Design review: a minibinder against a Methanobacterium squalene cyclase domain protein

The target was a squalene cyclase C-terminal domain-containing protein from an unclassified Methanobacterium, and the sequence used may be only one domain of it.

Target sequence: MRQDDGGWVIGSPGIIGIPHLTRRELNDLTSNIKRKTAQSFDKSKPFSAAGTGMVLRAFSVHPHYKKSEEALTAAQLLKSMLFKKDNWTSYQHPDNWLRFQYPFWWTNLVSALDSLSIMGFSKEDPDIENALKWFIDHQEPDGLWKVSYSKIHKSPDNHKTLHSRLWITLAICRLFKRFMADFQLMETGIK

The site was mostly helical. It ran from target Lys123 and Ile136, past a loop bearing Gln139 and Trp145, to a long stretch from His159 to Met180 that offered many nonpolar side chains. The binder had 64 residues in three helices.

Starting design: SSSELDIKIIKVIFKAIKAFMKNDDDDDDEDDEIMKALKKFLGDDDADDEFLKELLKFIKKKKK

Predicted complex (target, then binder):
């Protein structure tokens, strides 16, 4: 749901995951939510970095929508929240920016910078530069980046974790390449 | 500076490429997909010529 500030939230406030509910579960949820969410269905509430990042992921791959005012506004809002606590309680942990998983690209530093690089943001932007320096400083000695895994059940060297690390690393390389190669494309008005 | 950041980025990408080559296992179908994606990354379009030139300059400096 798009907010008045031009960012997004995941679903309606107080409503989550509707497509997977049975008819009975949906009726129960709707009845309770109508009483609770009539006041919380409010577009004046602030955006969610998590929700905005997910929507921007879709916009950035579309050749027309990635240039739209809506996409640019969402991108600026997302950029302003890098490394910061989300506005919504479900996504308040700043460590979520550093939680990398493949193939799912929940809003984290990789997915956000991937979208921002596709949209033509400059590595001269202080927020972008700071994020790129973080990637540079946190490349592991083997040349890869860490992925999120259970501390109890995984090591970075198991075969499945290694494949996730390789795919995440390729995504990081792609965004680095875009930020290096986009100087001539910056004529499109990000300035 | 932008020049200093560009050099760091090239070094980071070079380390990553070495890691891909070290972890290529012919018996693993997912490794084949990863290597296909890496090859596309290295030679996808005309902008790749400038990237490859910068990478080759970096590699040549290290051959001494």

All structures were computed, and every verdict on binding came from a prediction about the interface rather than a measurement. Each trial altered the best design so far, called the incumbent.

Trial 1. F20L/N23T/E30L scored level with the starting design in predicted binding and was not kept. On binder helix 1, Leu20 held target Leu166 and Thr169 but missed Leu170, which the larger phenylalanine had reached, and position 23 moved from target Leu162 to Leu166. On helix 2, Leu30 exchanged hydrogen bonds to target His163 and Trp167 for packing against His159 and Leu162. The new packing may have offset the losses.

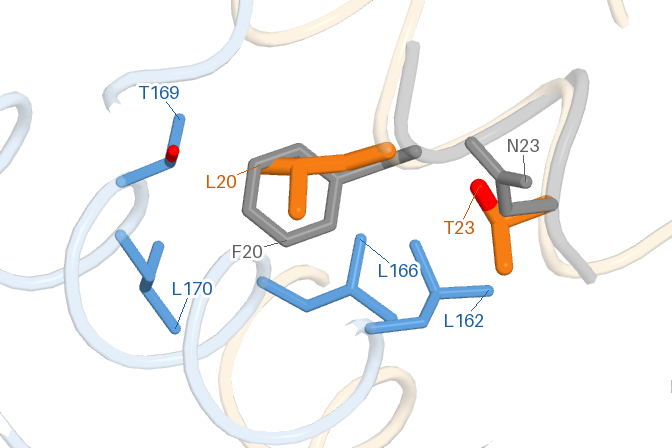
F20L and N23T are shown beside target Leu162, Leu166, Thr169 and Leu170, with old side chains gray, new ones orange and target residues blue. Dashes in these pictures mark polar contacts in a single prediction; a bond that most other predictions lack is treated as absent in the text.

Trial 2. K15G/I34Y/F41Q was predicted to destabilize the complex severely. Binder Phe41, on helix 2, had lain against target Leu170, Cys173, Arg174 and Lys177, whereas Gln41 only grazed Lys177. Gly15 gave up the lysine's packing on target Gln139 and Gly143, and Tyr34 kept Trp167 but traded His163 and Leu166 for Leu170. The binder shifted as a whole. Losing the aromatic ring was a plausible cause, although glycine also tends to weaken a helix.

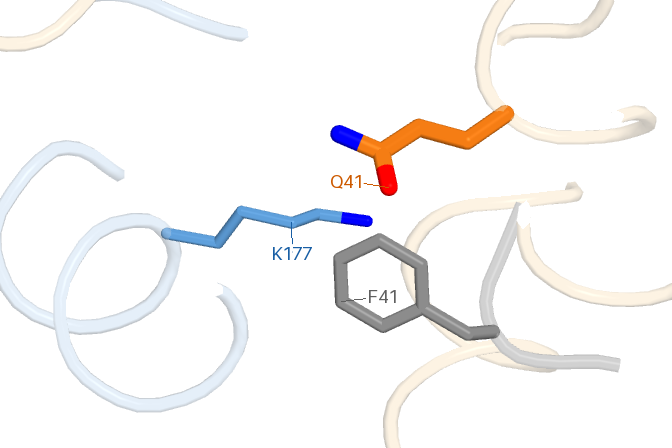
F41Q is shown near target Lys177, with the old binder laid onto the new pose.

Trial 3. N23D/A37M/F51W gave a poorer predicted binder. Asp23 lost the contact with target Leu162, perhaps because a charge suited that nonpolar neighbor badly. Met37, though larger than alanine, did not keep its hold on target Trp167. On helix 3, Trp51 packed against target Lys177 just as phenylalanine had, so the added bulk brought no new partner at either position.

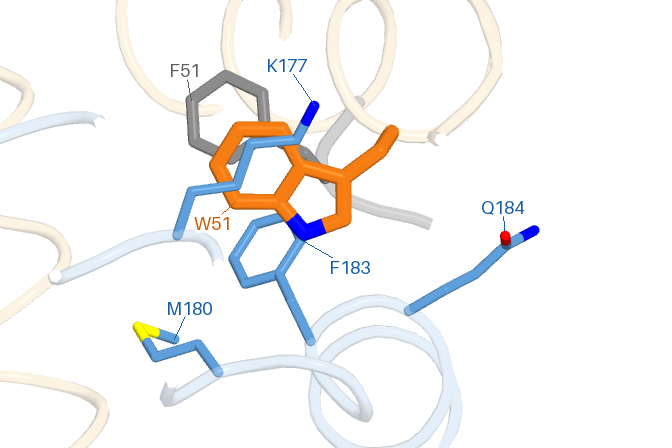
F51W is shown with target Lys177, Met180, Phe183 and Gln184, the old binder laid onto the new pose.

Trial 4. With I13K/E30V/E33Q, the modelled interface deteriorated sharply. Binder Ile13, in the middle of helix 1, had touched target Cys173 and Phe176. Lysine retained only Phe176 and brought a charge to a nonpolar patch, which was probably costly. Val30 lost the glutamate's hydrogen bonds without gaining the packing seen with leucine, while Gln33 still rested on target Trp167.

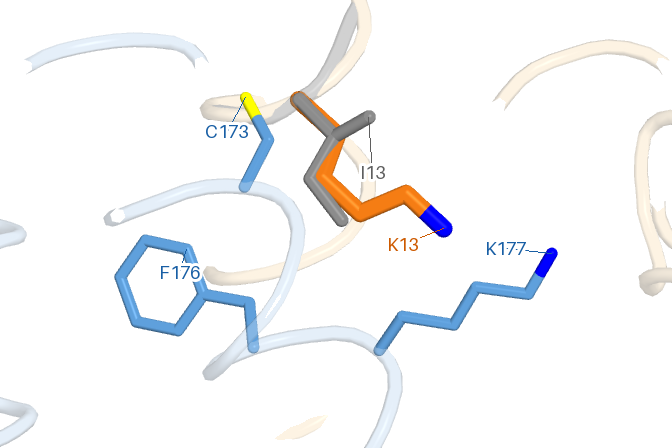
I13K is shown with target Cys173, Phe176 and Lys177.

Trial 5. S2N/I10F/F41Q fell far below the incumbent in predicted binding. Asn2 hydrogen-bonded to target Glu129 instead of Glu124, and Phe10 moved from target Met180 to Phe183 and Met186. Gln41 touched target Trp167 and Leu170 and made a backbone hydrogen bond with Arg174, but no longer packed on Cys173 or Lys177. This second large loss involving F41Q suggested that the ring mattered, though neither trial isolated it.

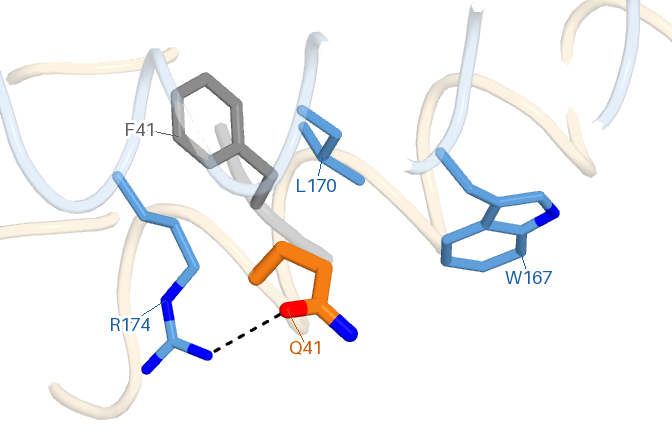
F41Q is shown with target Trp167, Leu170 and Arg174, the old binder laid onto the new pose.

Trial 6. V12Q/L38W/F41E made a much poorer predicted binder. Val12, on helix 1, had nestled among target Ile136, Gln139, Trp145 and Phe176. Glutamine added hydrogen bonds to Gln139 and the Ile136 backbone but lost Phe176. Glu41 formed salt bridges with target Arg174 and Lys177 while abandoning Leu170 and Cys173, and Trp38 packed on Leu170. The new polar bonds apparently could not repay the loss of buried nonpolar surface.

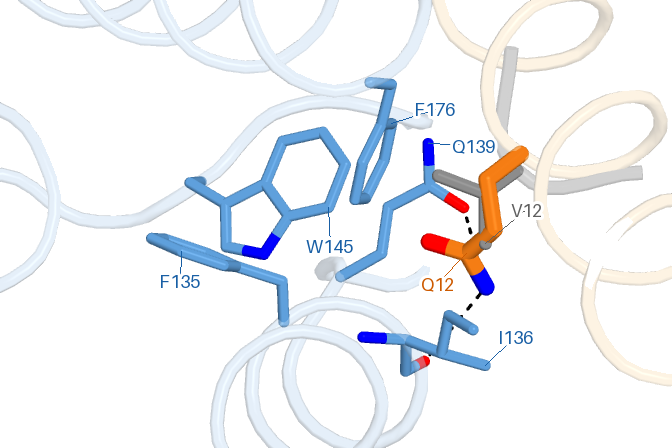
V12Q is shown among target Phe135, Ile136, Gln139, Trp145 and Phe176.

Trial 7. E4K/V12A/E30D was predicted to be strongly destabilizing. The variant could not be placed reliably on the target, so its contacts offered no explanation. Binder Glu4 had lacked a steady partner, while Glu30 had hydrogen-bonded to target His163 and Trp167. One possibility was that alanine underfilled the pocket occupied by Val12.

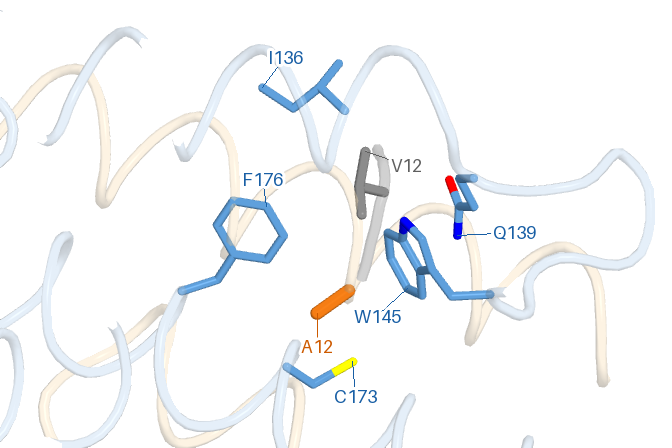
V12A is shown with target Ile136, Gln139, Trp145, Cys173 and Phe176, the variant laid onto the earlier pose.

Trial 8. The modelled interface deteriorated badly under D6M/K15Y/A37I, again leaving no trustworthy pose. Methionine could not preserve the salt bridge from binder Asp6 to target Lys123. Tyrosine put a rigid ring where Lys15 had lain along the target's Gln139 loop, and isoleucine added branched bulk where Ala37 had met Trp167. Any of these could have been responsible.

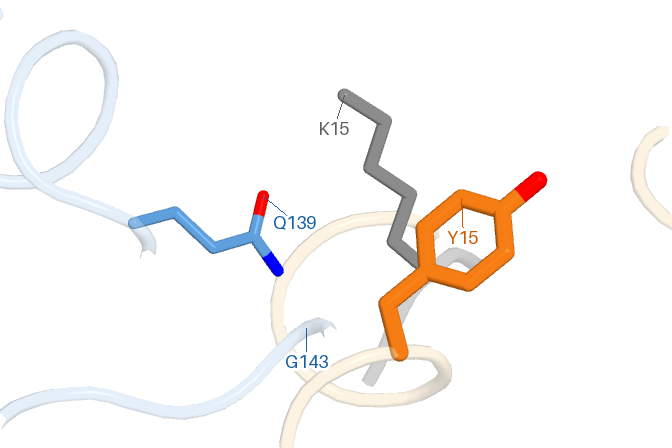
K15Y is shown beside target Gln139 and Gly143, the variant laid onto the earlier pose.

Trial 9. I9F/V12N/D48W also scored far below the incumbent, and its predicted placement was uncertain. Binder Ile9 had packed on target Phe176 and Met180, where a ring may have been too bulky, and Asn12 made the neighboring pocket residue polar. These seemed likelier causes than the substitution at Asp48, a loop residue with no lasting target contact.

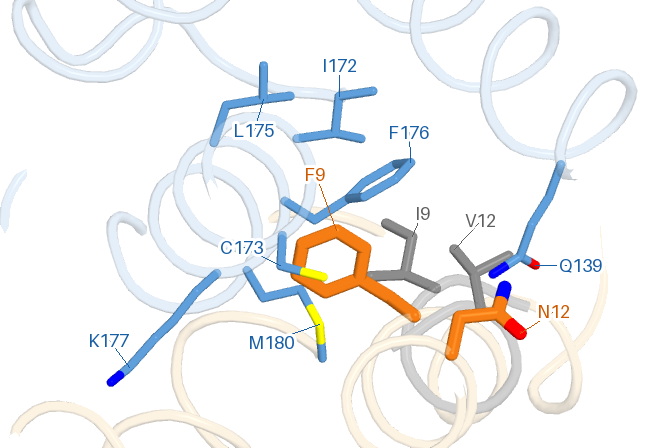
V12N and I9F are shown near target Gln139, Cys173, Phe176 and Met180, the variant laid onto the earlier pose.

Trial 10. E30D/D31F/I34V was predicted to stabilize the complex and became the incumbent. Near the start of helix 2, Asp31 had offered only a hydrogen bond to target His163, whereas Phe31 spread across His159, Leu162, His163 and Leu166. Val34 kept target Leu166 and Trp167 but released His163, possibly making room for the ring. Asp30 packed on His159 and made a backbone hydrogen bond with His163, losing the bond to Trp167. Broader burial by Phe31 was the likeliest explanation, although the three substitutions were not separated.

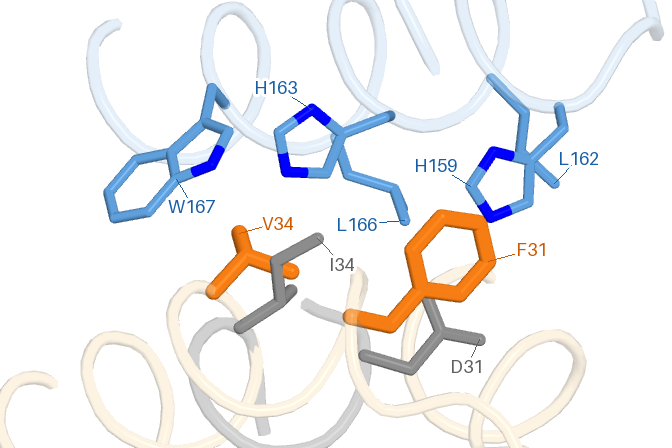
I34V and D31F are shown against target His159, Leu162, His163, Leu166 and Trp167.

Trial 11. D6E/A16S/L38A left predicted binding essentially unchanged, and the incumbent stood. Glu6 preserved the salt bridge to target Lys123 and the packing on Met180 and Phe183, but came close to the like-charged Glu124. Ser16 added hydrogen bonds to target Gln139 and the Gly143 backbone, with no net benefit. Ala38 merely brushed target Leu170, as leucine had.

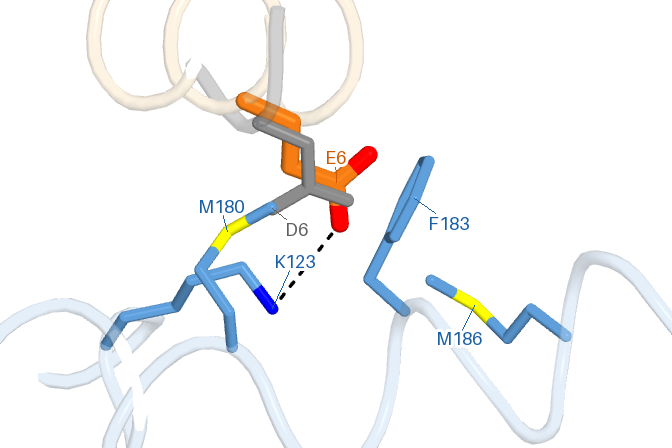
D6E is shown with target Lys123, Met180, Phe183 and Met186.

Trial 12. With D6E/A37E/F58M, the modelled interface neither improved nor deteriorated appreciably, so these substitutions were dropped too. Glu6 again paired with target Lys123. Glu37 stayed against target Trp167 and gained a salt bridge to Arg174, perhaps too exposed to add much. On helix 3, neither Phe58 nor Met58 engaged the target consistently.

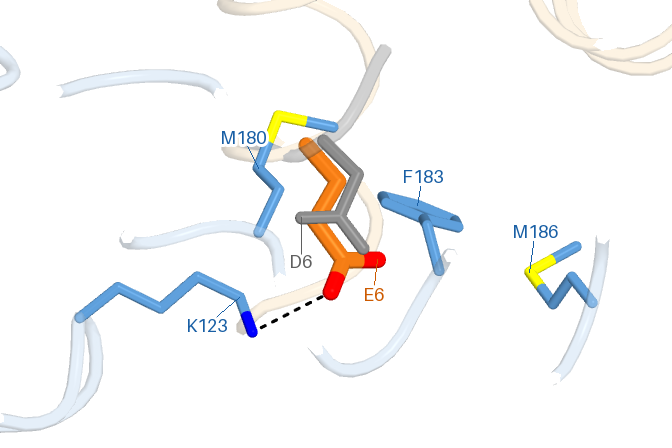
D6E is shown beside target Lys123, Met180, Phe183 and Met186.

Trial 13. L5Q/V12Y/A37F yielded a far poorer predicted binder, with no dependable pose. Binder Leu5 had packed on target Lys123, and Ala37 on Trp167. Tyrosine may have overfilled the Val12 pocket, and phenylalanine may have crowded Trp167. Smaller, polar and larger residues at position 12 had now all accompanied large losses, though always alongside other substitutions.

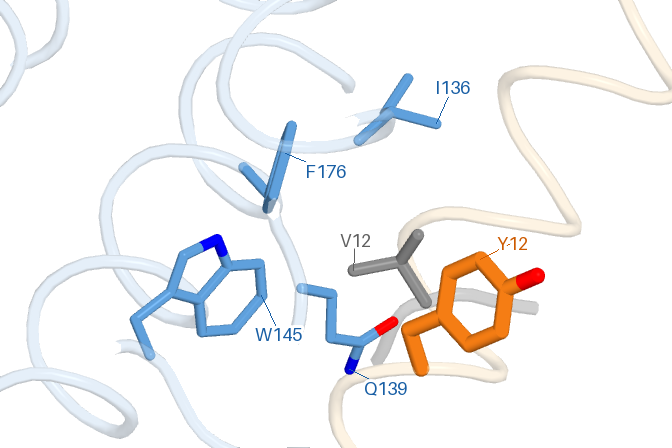
V12Y is shown among target Ile136, Gln139, Trp145 and Phe176, the variant laid onto the earlier pose.

Trial 14. D6N/I13A/D49E was predicted to destabilize the complex greatly, and where the binder sat was again unclear. Asn6 removed the charge that had paired with target Lys123, and Ala13 shortened a side chain that had packed on Phe176. Either seemed more consequential than the conservative swap at binder Asp49, a loop residue without a steady partner.

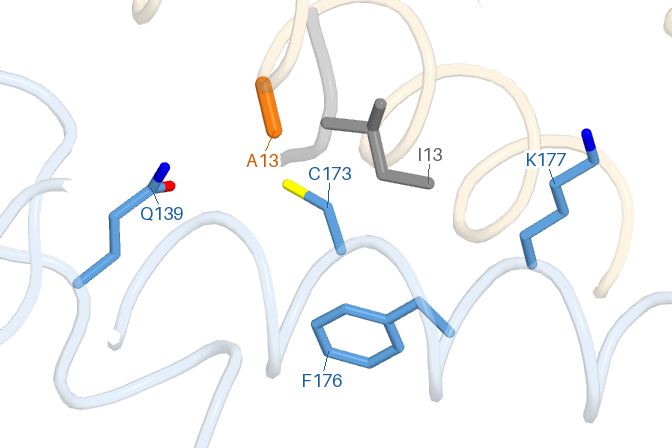
I13A is shown with target Gln139, Cys173, Phe176 and Lys177, the variant laid onto the earlier pose.

Trial 15. The modelled interface improved with L38F/E50N/E54R, which replaced the incumbent. The contacts did not explain the gain. Phe38 still only skimmed target Leu170, Asn50 lost a faint touch on Gln184, and Arg54, on helix 3, lightly met Phe183, Gln184 and Thr188. Binder Ile13 even lost its packing on target Phe176. Removing two negative charges near the target stretch carrying Glu187 might have helped, as might better packing within the binder.

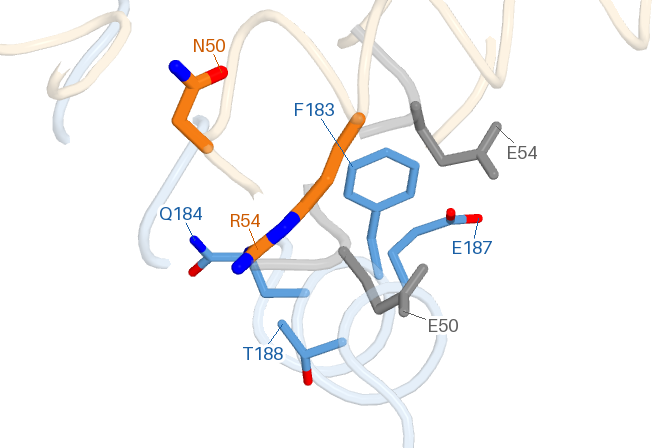
E54R and E50N are shown near target Phe183, Gln184, Glu187 and Thr188.

The best design overall combined trials 10 and 15, carrying E30D/D31F/I34V/L38F/E50N/E54R. It was a far better predicted binder than the start, and its interface was modelled with confidence.

Final design: SSSELDIKIIKVIFKAIKAFMKNDDDDDDDFDEVMKAFKKFLGDDDADDNFLKRLLKFIKKKKK

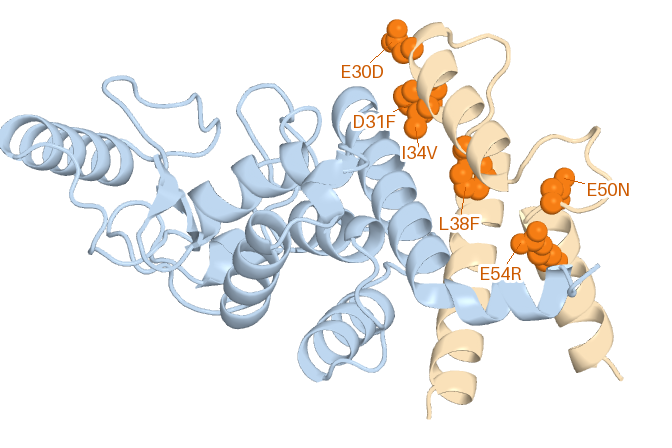
The final complex is shown with the target pale blue, the binder pale orange and the side chains that differ from the start as orange spheres.

Overall, the predictions favored well-fitted nonpolar contacts along the site, although no substitution was tested alone. On binder helix 1, they favored valine at 12 in the pocket of target Ile136, Gln139, Trp145 and Phe176, isoleucine at 9 and 13, and an acidic residue at 6 facing target Lys123. Binder Phe20 covered target Leu166, Thr169 and Leu170, though leucine appeared tolerable. On helix 2, they favored phenylalanine at 31 over target His159, Leu162, His163 and Leu166, a compact aliphatic residue at 34, and phenylalanine at 41 against target Leu170, Cys173, Arg174 and Lys177. They argued against polar replacements at binder positions 12, 13 and 41, resizing position 12, losing the charge at 6, and placing large hydrophobes at 37. Added hydrogen bonds and salt bridges brought no evident predicted gain.